# Varying a minibinder against an HxlR family regulator

The target is a transcriptional regulator of the HxlR family, a group of bacterial DNA-binding proteins. The site is largely helical, mixes hydrophobic and charged side chains, and includes a loop near the N-terminus.

Target sequence: MQRSISVCPKLEKAFQILGKKWNGLIIEVLLNGETHFSTISGSIPELSDRMLSARLRELEEMGIIERLVDTGYPIQVTYRLSKMGRELKPILDEVHNWADKWYSGTGTEIEETK

Starting binder, 80 residues: DLEEAVESLIEVIRDHLPPETAARLVREVRERATTARGLQKEIMKVARTASREGKLTPKLVRALAALMIMAGQLLEPGEQ

All structures here are computed rather than measured, as is every verdict on whether binding rises, falls or holds steady. Each design is made from, and compared with, the best so far, called the incumbent.

## 1. E4→P

With E4→P, the binder's predicted hold on the target tightens. The glutamate in helix 1 only grazes target Y103, whereas proline rests against target W98 and W102. Its nonpolar ring probably suits the flat tryptophan faces. This design becomes the incumbent.

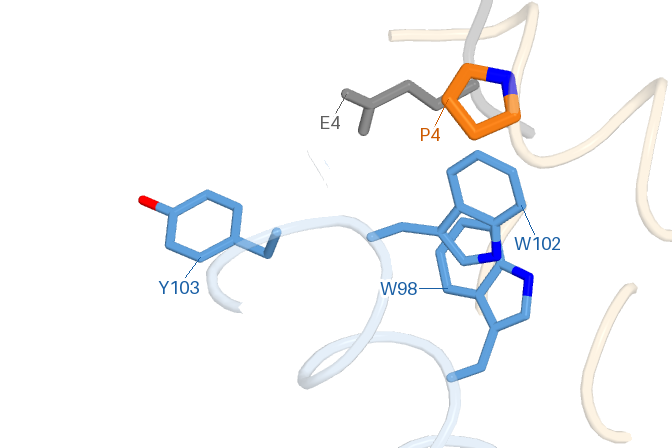
E4→P beside W98, W102 and Y103, with the old side chain gray, the new one orange and target residues blue. Only one of the repeated predictions is pictured each time, with dashes for its possible hydrogen bonds; a bond that most other predictions lack is treated as absent in the text.

## 2. K55→Q and G72→Q

K55→Q with G72→Q versus the incumbent: far weaker predicted binding. No reliable placement of the binder emerges. In the incumbent, K55 hydrogen-bonds to target S4 through its backbone, which glutamine could also do, while G72 lies near target G19 and K21. Crowding there is plausible but unproven, and both substitutions are dropped.

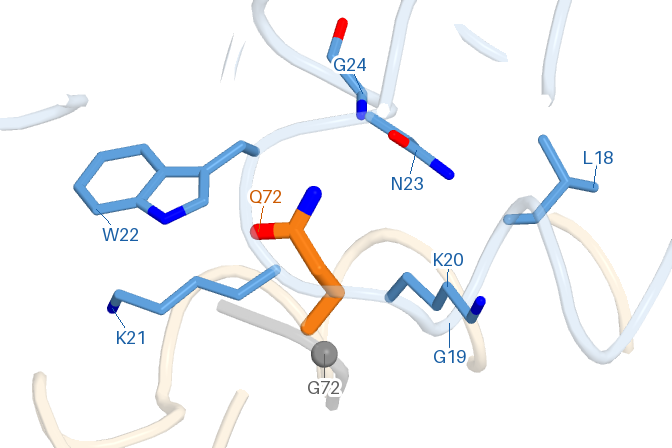
G72→Q with target residues L18 through G24.

## 3. S51→V and I69→G

Relative to the incumbent, S51→V with I69→G greatly weakens the predicted association, leaving no trustworthy model of the complex. Valine lacks the hydroxyl that binder S51 offers the backbone of target I5 and V7. Glycine cannot replace binder I69 against target L18, L92 and V95. Either loss could be responsible, and the incumbent stays.

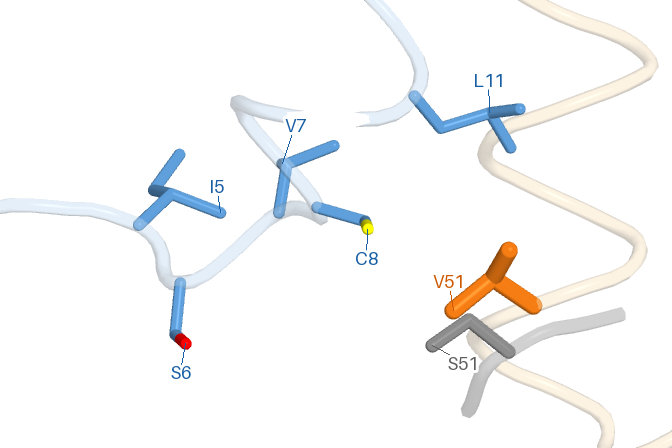
S51→V with target I5, S6, V7, C8 and L11.

## 4. K55→R and M68→A

With K55→R and M68→A, the modelled hold loosens. Arginine preserves the backbone hydrogen bond to target S4. Alanine still meets target F15 but loses methionine's reach to target G19, so the shortened side chain is the likelier cause. Neither substitution is kept.

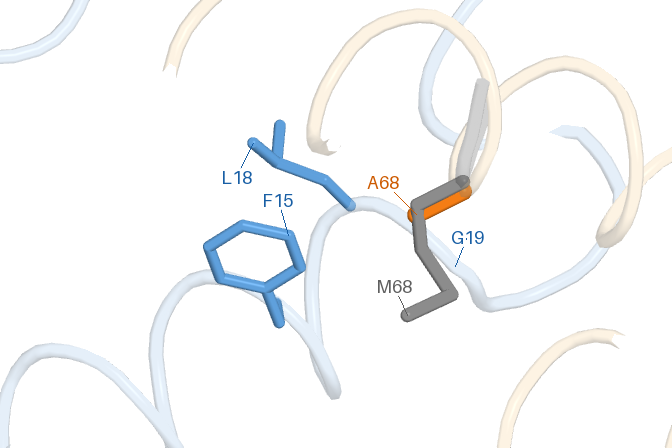
M68→A with target F15, L18 and G19.

## 5. M44→V and Q73→R

M44→V with Q73→R versus the incumbent: weaker computed binding. Arginine adds a salt bridge to target E28 and closer contact with target K21 and L25. Valine, however, only skims target F15, where methionine lay against both F15 and E12. The lost packing may outweigh the gains, and the pair is set aside.

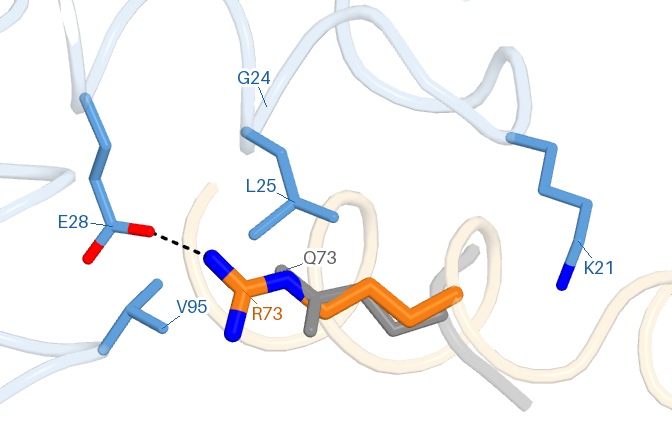
Q73→R with target K21, L25 and E28.

## 6. A65→V and M68→Y

Relative to the incumbent, A65→V with M68→Y sharply weakens the predicted association, and the binder cannot be placed reliably. Both original residues touch target F15, with alanine also meeting target I91 and methionine target G19. Enlarging both probably overfills a snug region. The incumbent stands.

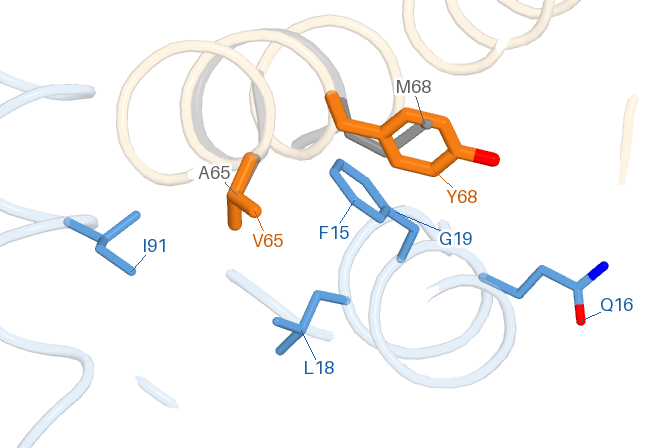
A65→V and M68→Y with target F15, G19 and I91.

## 7. S51→Q and L56→K

With S51→Q and L56→K, the expected hold loosens. The original pair hydrogen-bonds to the target's N-terminal loop at S4, I5 and V7. Glutamine finds no lasting partner, lysine merely brushes target L11, and binder P58 and V61 lose target I5. The target loop appears to disengage, and the design is discarded.

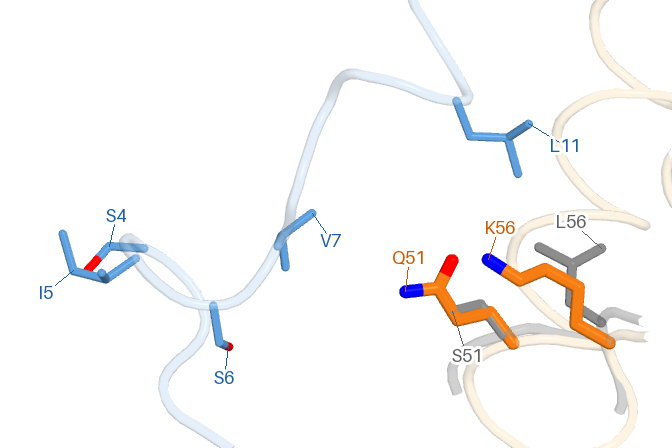
S51→Q and L56→K with target S4, I5, V7 and L11.

## 8. P58→S and M70→I

P58→S with M70→I versus the incumbent: stronger predicted binding. Serine gives up proline's contact with target I5, isoleucine keeps methionine's target partners V95 and W98, and binder R48 gains target V7. A stiffer, branched side chain may fit better at position 70, but the contacts do not clearly explain the gain. Both substitutions carry forward.

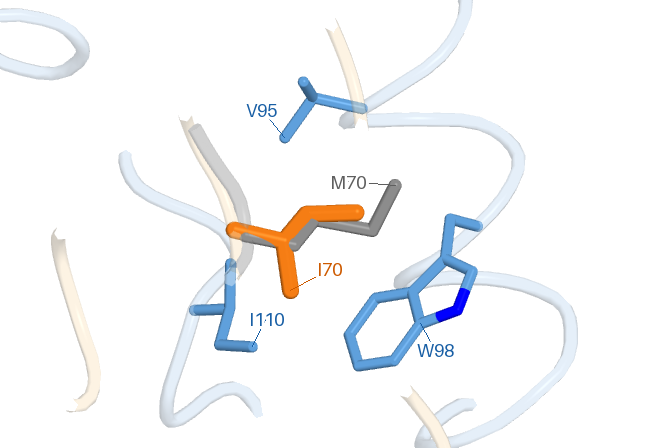
M70→I with target V95, W98 and I110.

## 9. S8→G and S58→P

Relative to the incumbent, S8→G with S58→P leaves the computed association about the same. Glycine forfeits serine's hydrogen bonds to target W98 and W102, while the restored proline regains target I5. The effects may cancel, or both may be small. The incumbent keeps both serines.

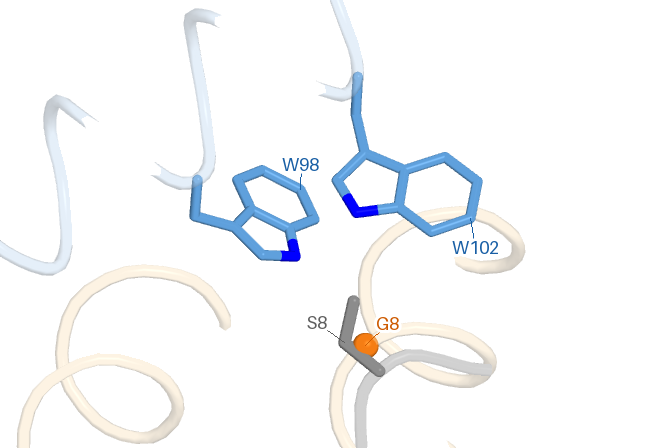
S8→G with target W98 and W102.

## 10. I69→Y and L75→E

With I69→Y and L75→E, the predicted hold loosens greatly. Tyrosine reaches target G24 and L92 and hydrogen-bonds to target E28, but loses isoleucine's contact with target L18. Glutamate loses leucine's backbone hydrogen bond to target K21. Binder R62 also loses its salt bridge to target E94, hinting that the bulky ring displaces helix 4. Neither substitution is retained.

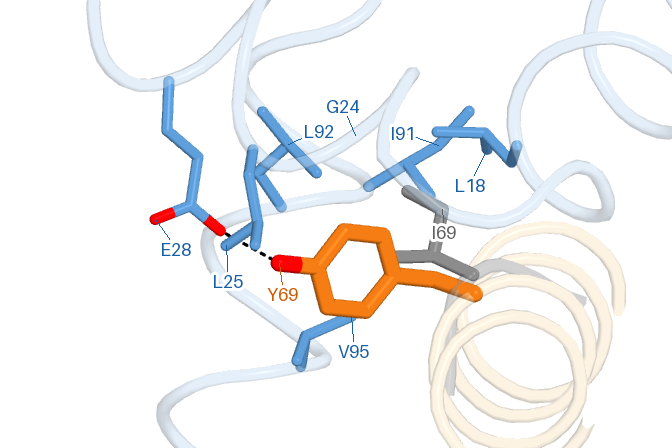
I69→Y with target L18, G24, E28, L92 and V95.

## 11. D1→S and A63→L

D1→S with A63→L versus the incumbent: stronger modelled binding. Leucine lies against target E94, which alanine scarcely reaches; even a charged residue offers methylene groups for packing. Serine drops aspartate's faint contact with target Y103, and binder E7 now meets target W102. Either substitution could supply the gain, and both enter the incumbent.

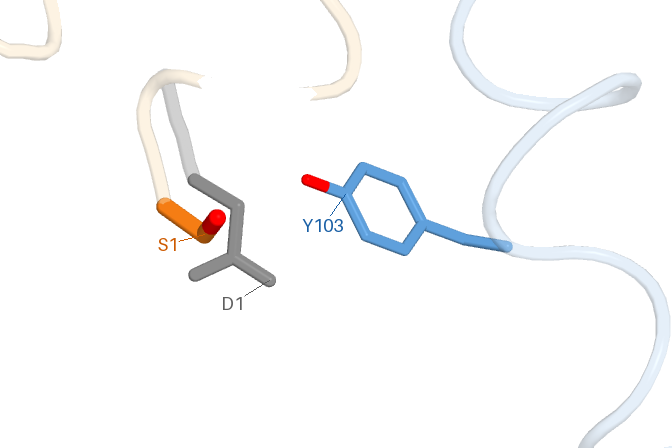
D1→S with target Y103.

## 12. P4→K and P19→K

Relative to the incumbent, P4→K with P19→K weakens the predicted association. Binder K4 still touches target W98 and W102, and binder position 19 has no persistent target contact before or after. Binder Q73 slips off target K21, but the contacts say little about which substitution is responsible. Both prolines stay.

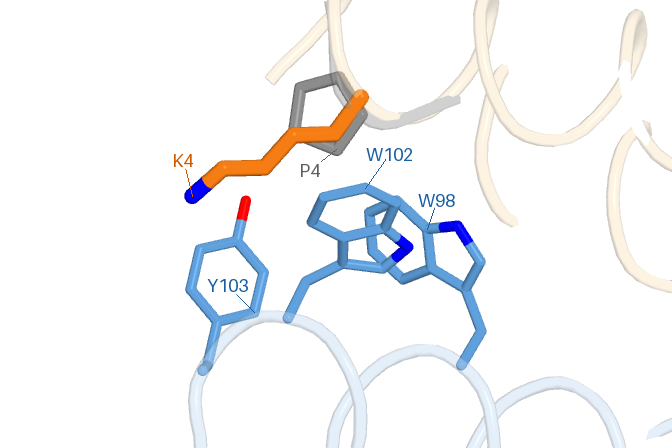
P4→K with target W98, W102 and Y103.

## 13. S51→M and V61→W

With S51→M and V61→W, the computed hold is essentially unchanged. Hydrogen bonds from binder positions 51, 55 and 56 to the target's N-terminal loop disappear. Instead, methionine meets target I5, C8 and L11, and tryptophan trades valine's target partners I5 and F15 for L11 and I91. Nonpolar contact seems to compensate, but the incumbent remains.

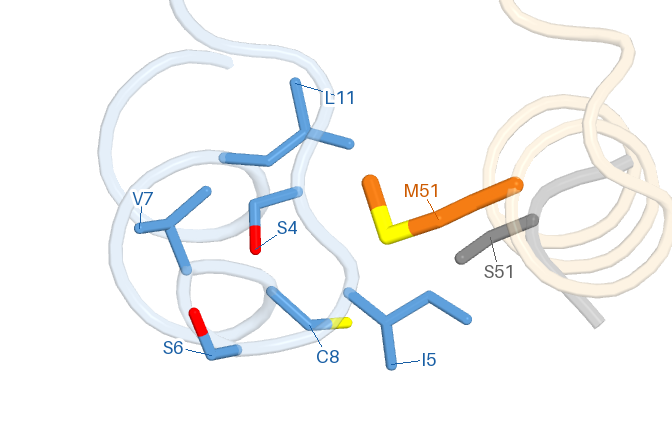
S51→M with target S4 through C8 and L11.

## 14. P4→K

P4→K alone versus the incumbent: weaker predicted binding. This is despite lysine touching target Y103 as well as W98 and W102. Proline's rigidity may matter more than reach, since it also outranks flexible glutamate here. The substitution could by itself account for design 12, and it is not kept.

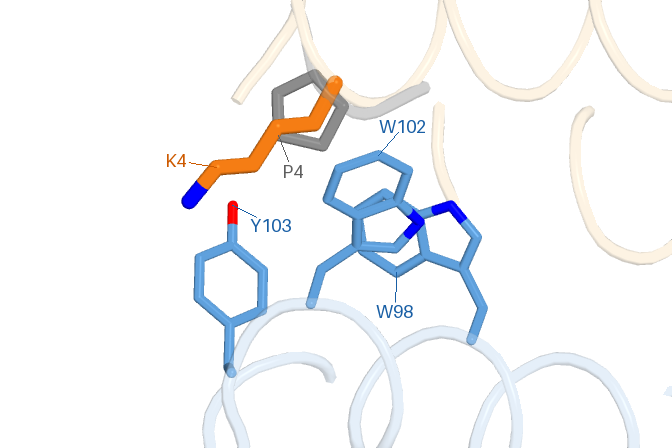
P4→K beside target W98, W102 and Y103.

## 15. D15→K

Relative to the incumbent, D15→K does not appreciably alter the expected association. Neither side chain has a lasting target contact, which probably explains why reversing the charge is tolerated. Binder Q73 again loses target K21, so that loss alone seems unimportant. The aspartate stays.

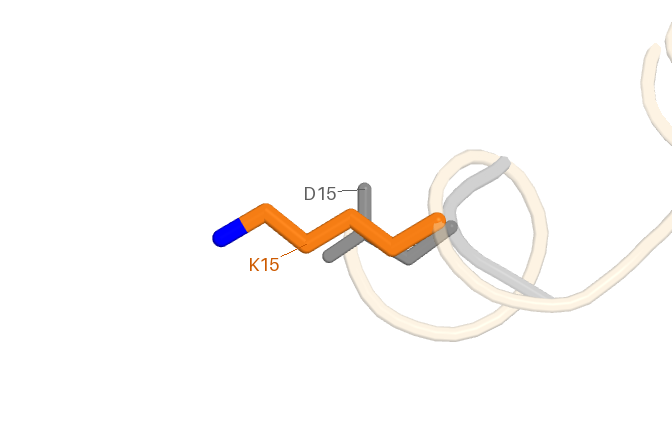
D15→K, with no target residue near enough to draw.

## 16. T57→G and R62→P

With T57→G and R62→P, the modelled hold loosens. Arginine lies along target P90, I91 and E94 and forms a salt bridge with E94. Proline only grazes target I91 and, lacking a backbone NH, may disturb helix 4. Glycine removes just a faint contact with target I5, though it could also slacken the binder's loop. Both are dropped.

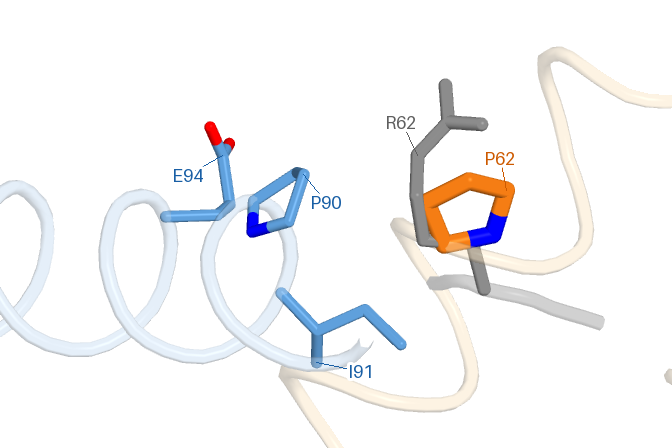
R62→P with target P90, I91 and E94.

## 17. E11→D and V61→G

E11→D with V61→G versus the incumbent: roughly equivalent predicted binding. The shorter aspartate loses the salt bridge to target K101, and glycine gives up most of valine's contact with target I5 and F15. Binder A47 and A66 gain target F15 and V95, respectively, which may partly explain the tolerance. The incumbent stands.

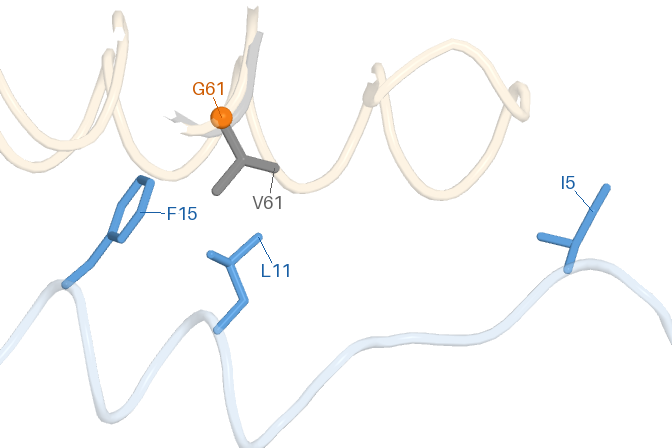
V61→G with target I5, L11 and F15.

## The resulting binder

Design 11 is the best overall, with predicted binding far stronger than the start's and a confidently modelled interface. It carries D1→S, E4→P, P58→S, A63→L and M70→I.

Final sequence: SLEPAVESLIEVIRDHLPPETAARLVREVRERATTARGLQKEIMKVARTASREGKLTSKLVRLLAALMIIAGQLLEPGEQ

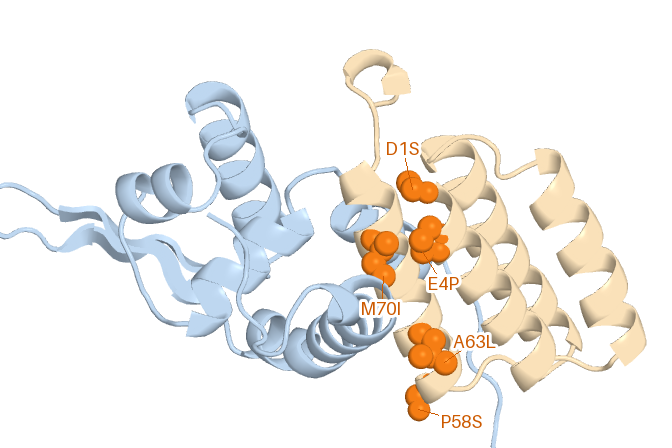
The whole final complex, with the target pale blue, the binder pale orange and side chains that differ from the start as orange spheres.

## What this target wants from a binder

The predictions favor a closely fitted nonpolar face on binder helix 4: small A65 and long M68 against target F15, and branched I69 and I70 across target L18, V95 and W98. Binder M44 supports it from helix 3, while binder R62 and L63 cover target E94. These preferences come from paired substitutions, so individual credit is uncertain.

At the edges, the predictions favor proline at binder position 4, against target W98 and W102, the only gain traced to a single substitution. Binder S51 and L56 hold the target's N-terminal loop through hydrogen bonds, although large nonpolar residues at positions 51 and 61 together do about as well. Binder position 15 tolerates charge reversal, and positions 8, 11 and 61 accept the changes tried, at least in pairs.

The predictions argue against glutamate or lysine at binder position 4. Less conclusively, they disfavor trimming binder positions 44, 68 or 69, adding bulk at 65, 68, 69 or 72, and placing proline at 62. An added salt bridge or hydrogen bond does not appear to make up for disturbing the central nonpolar fit.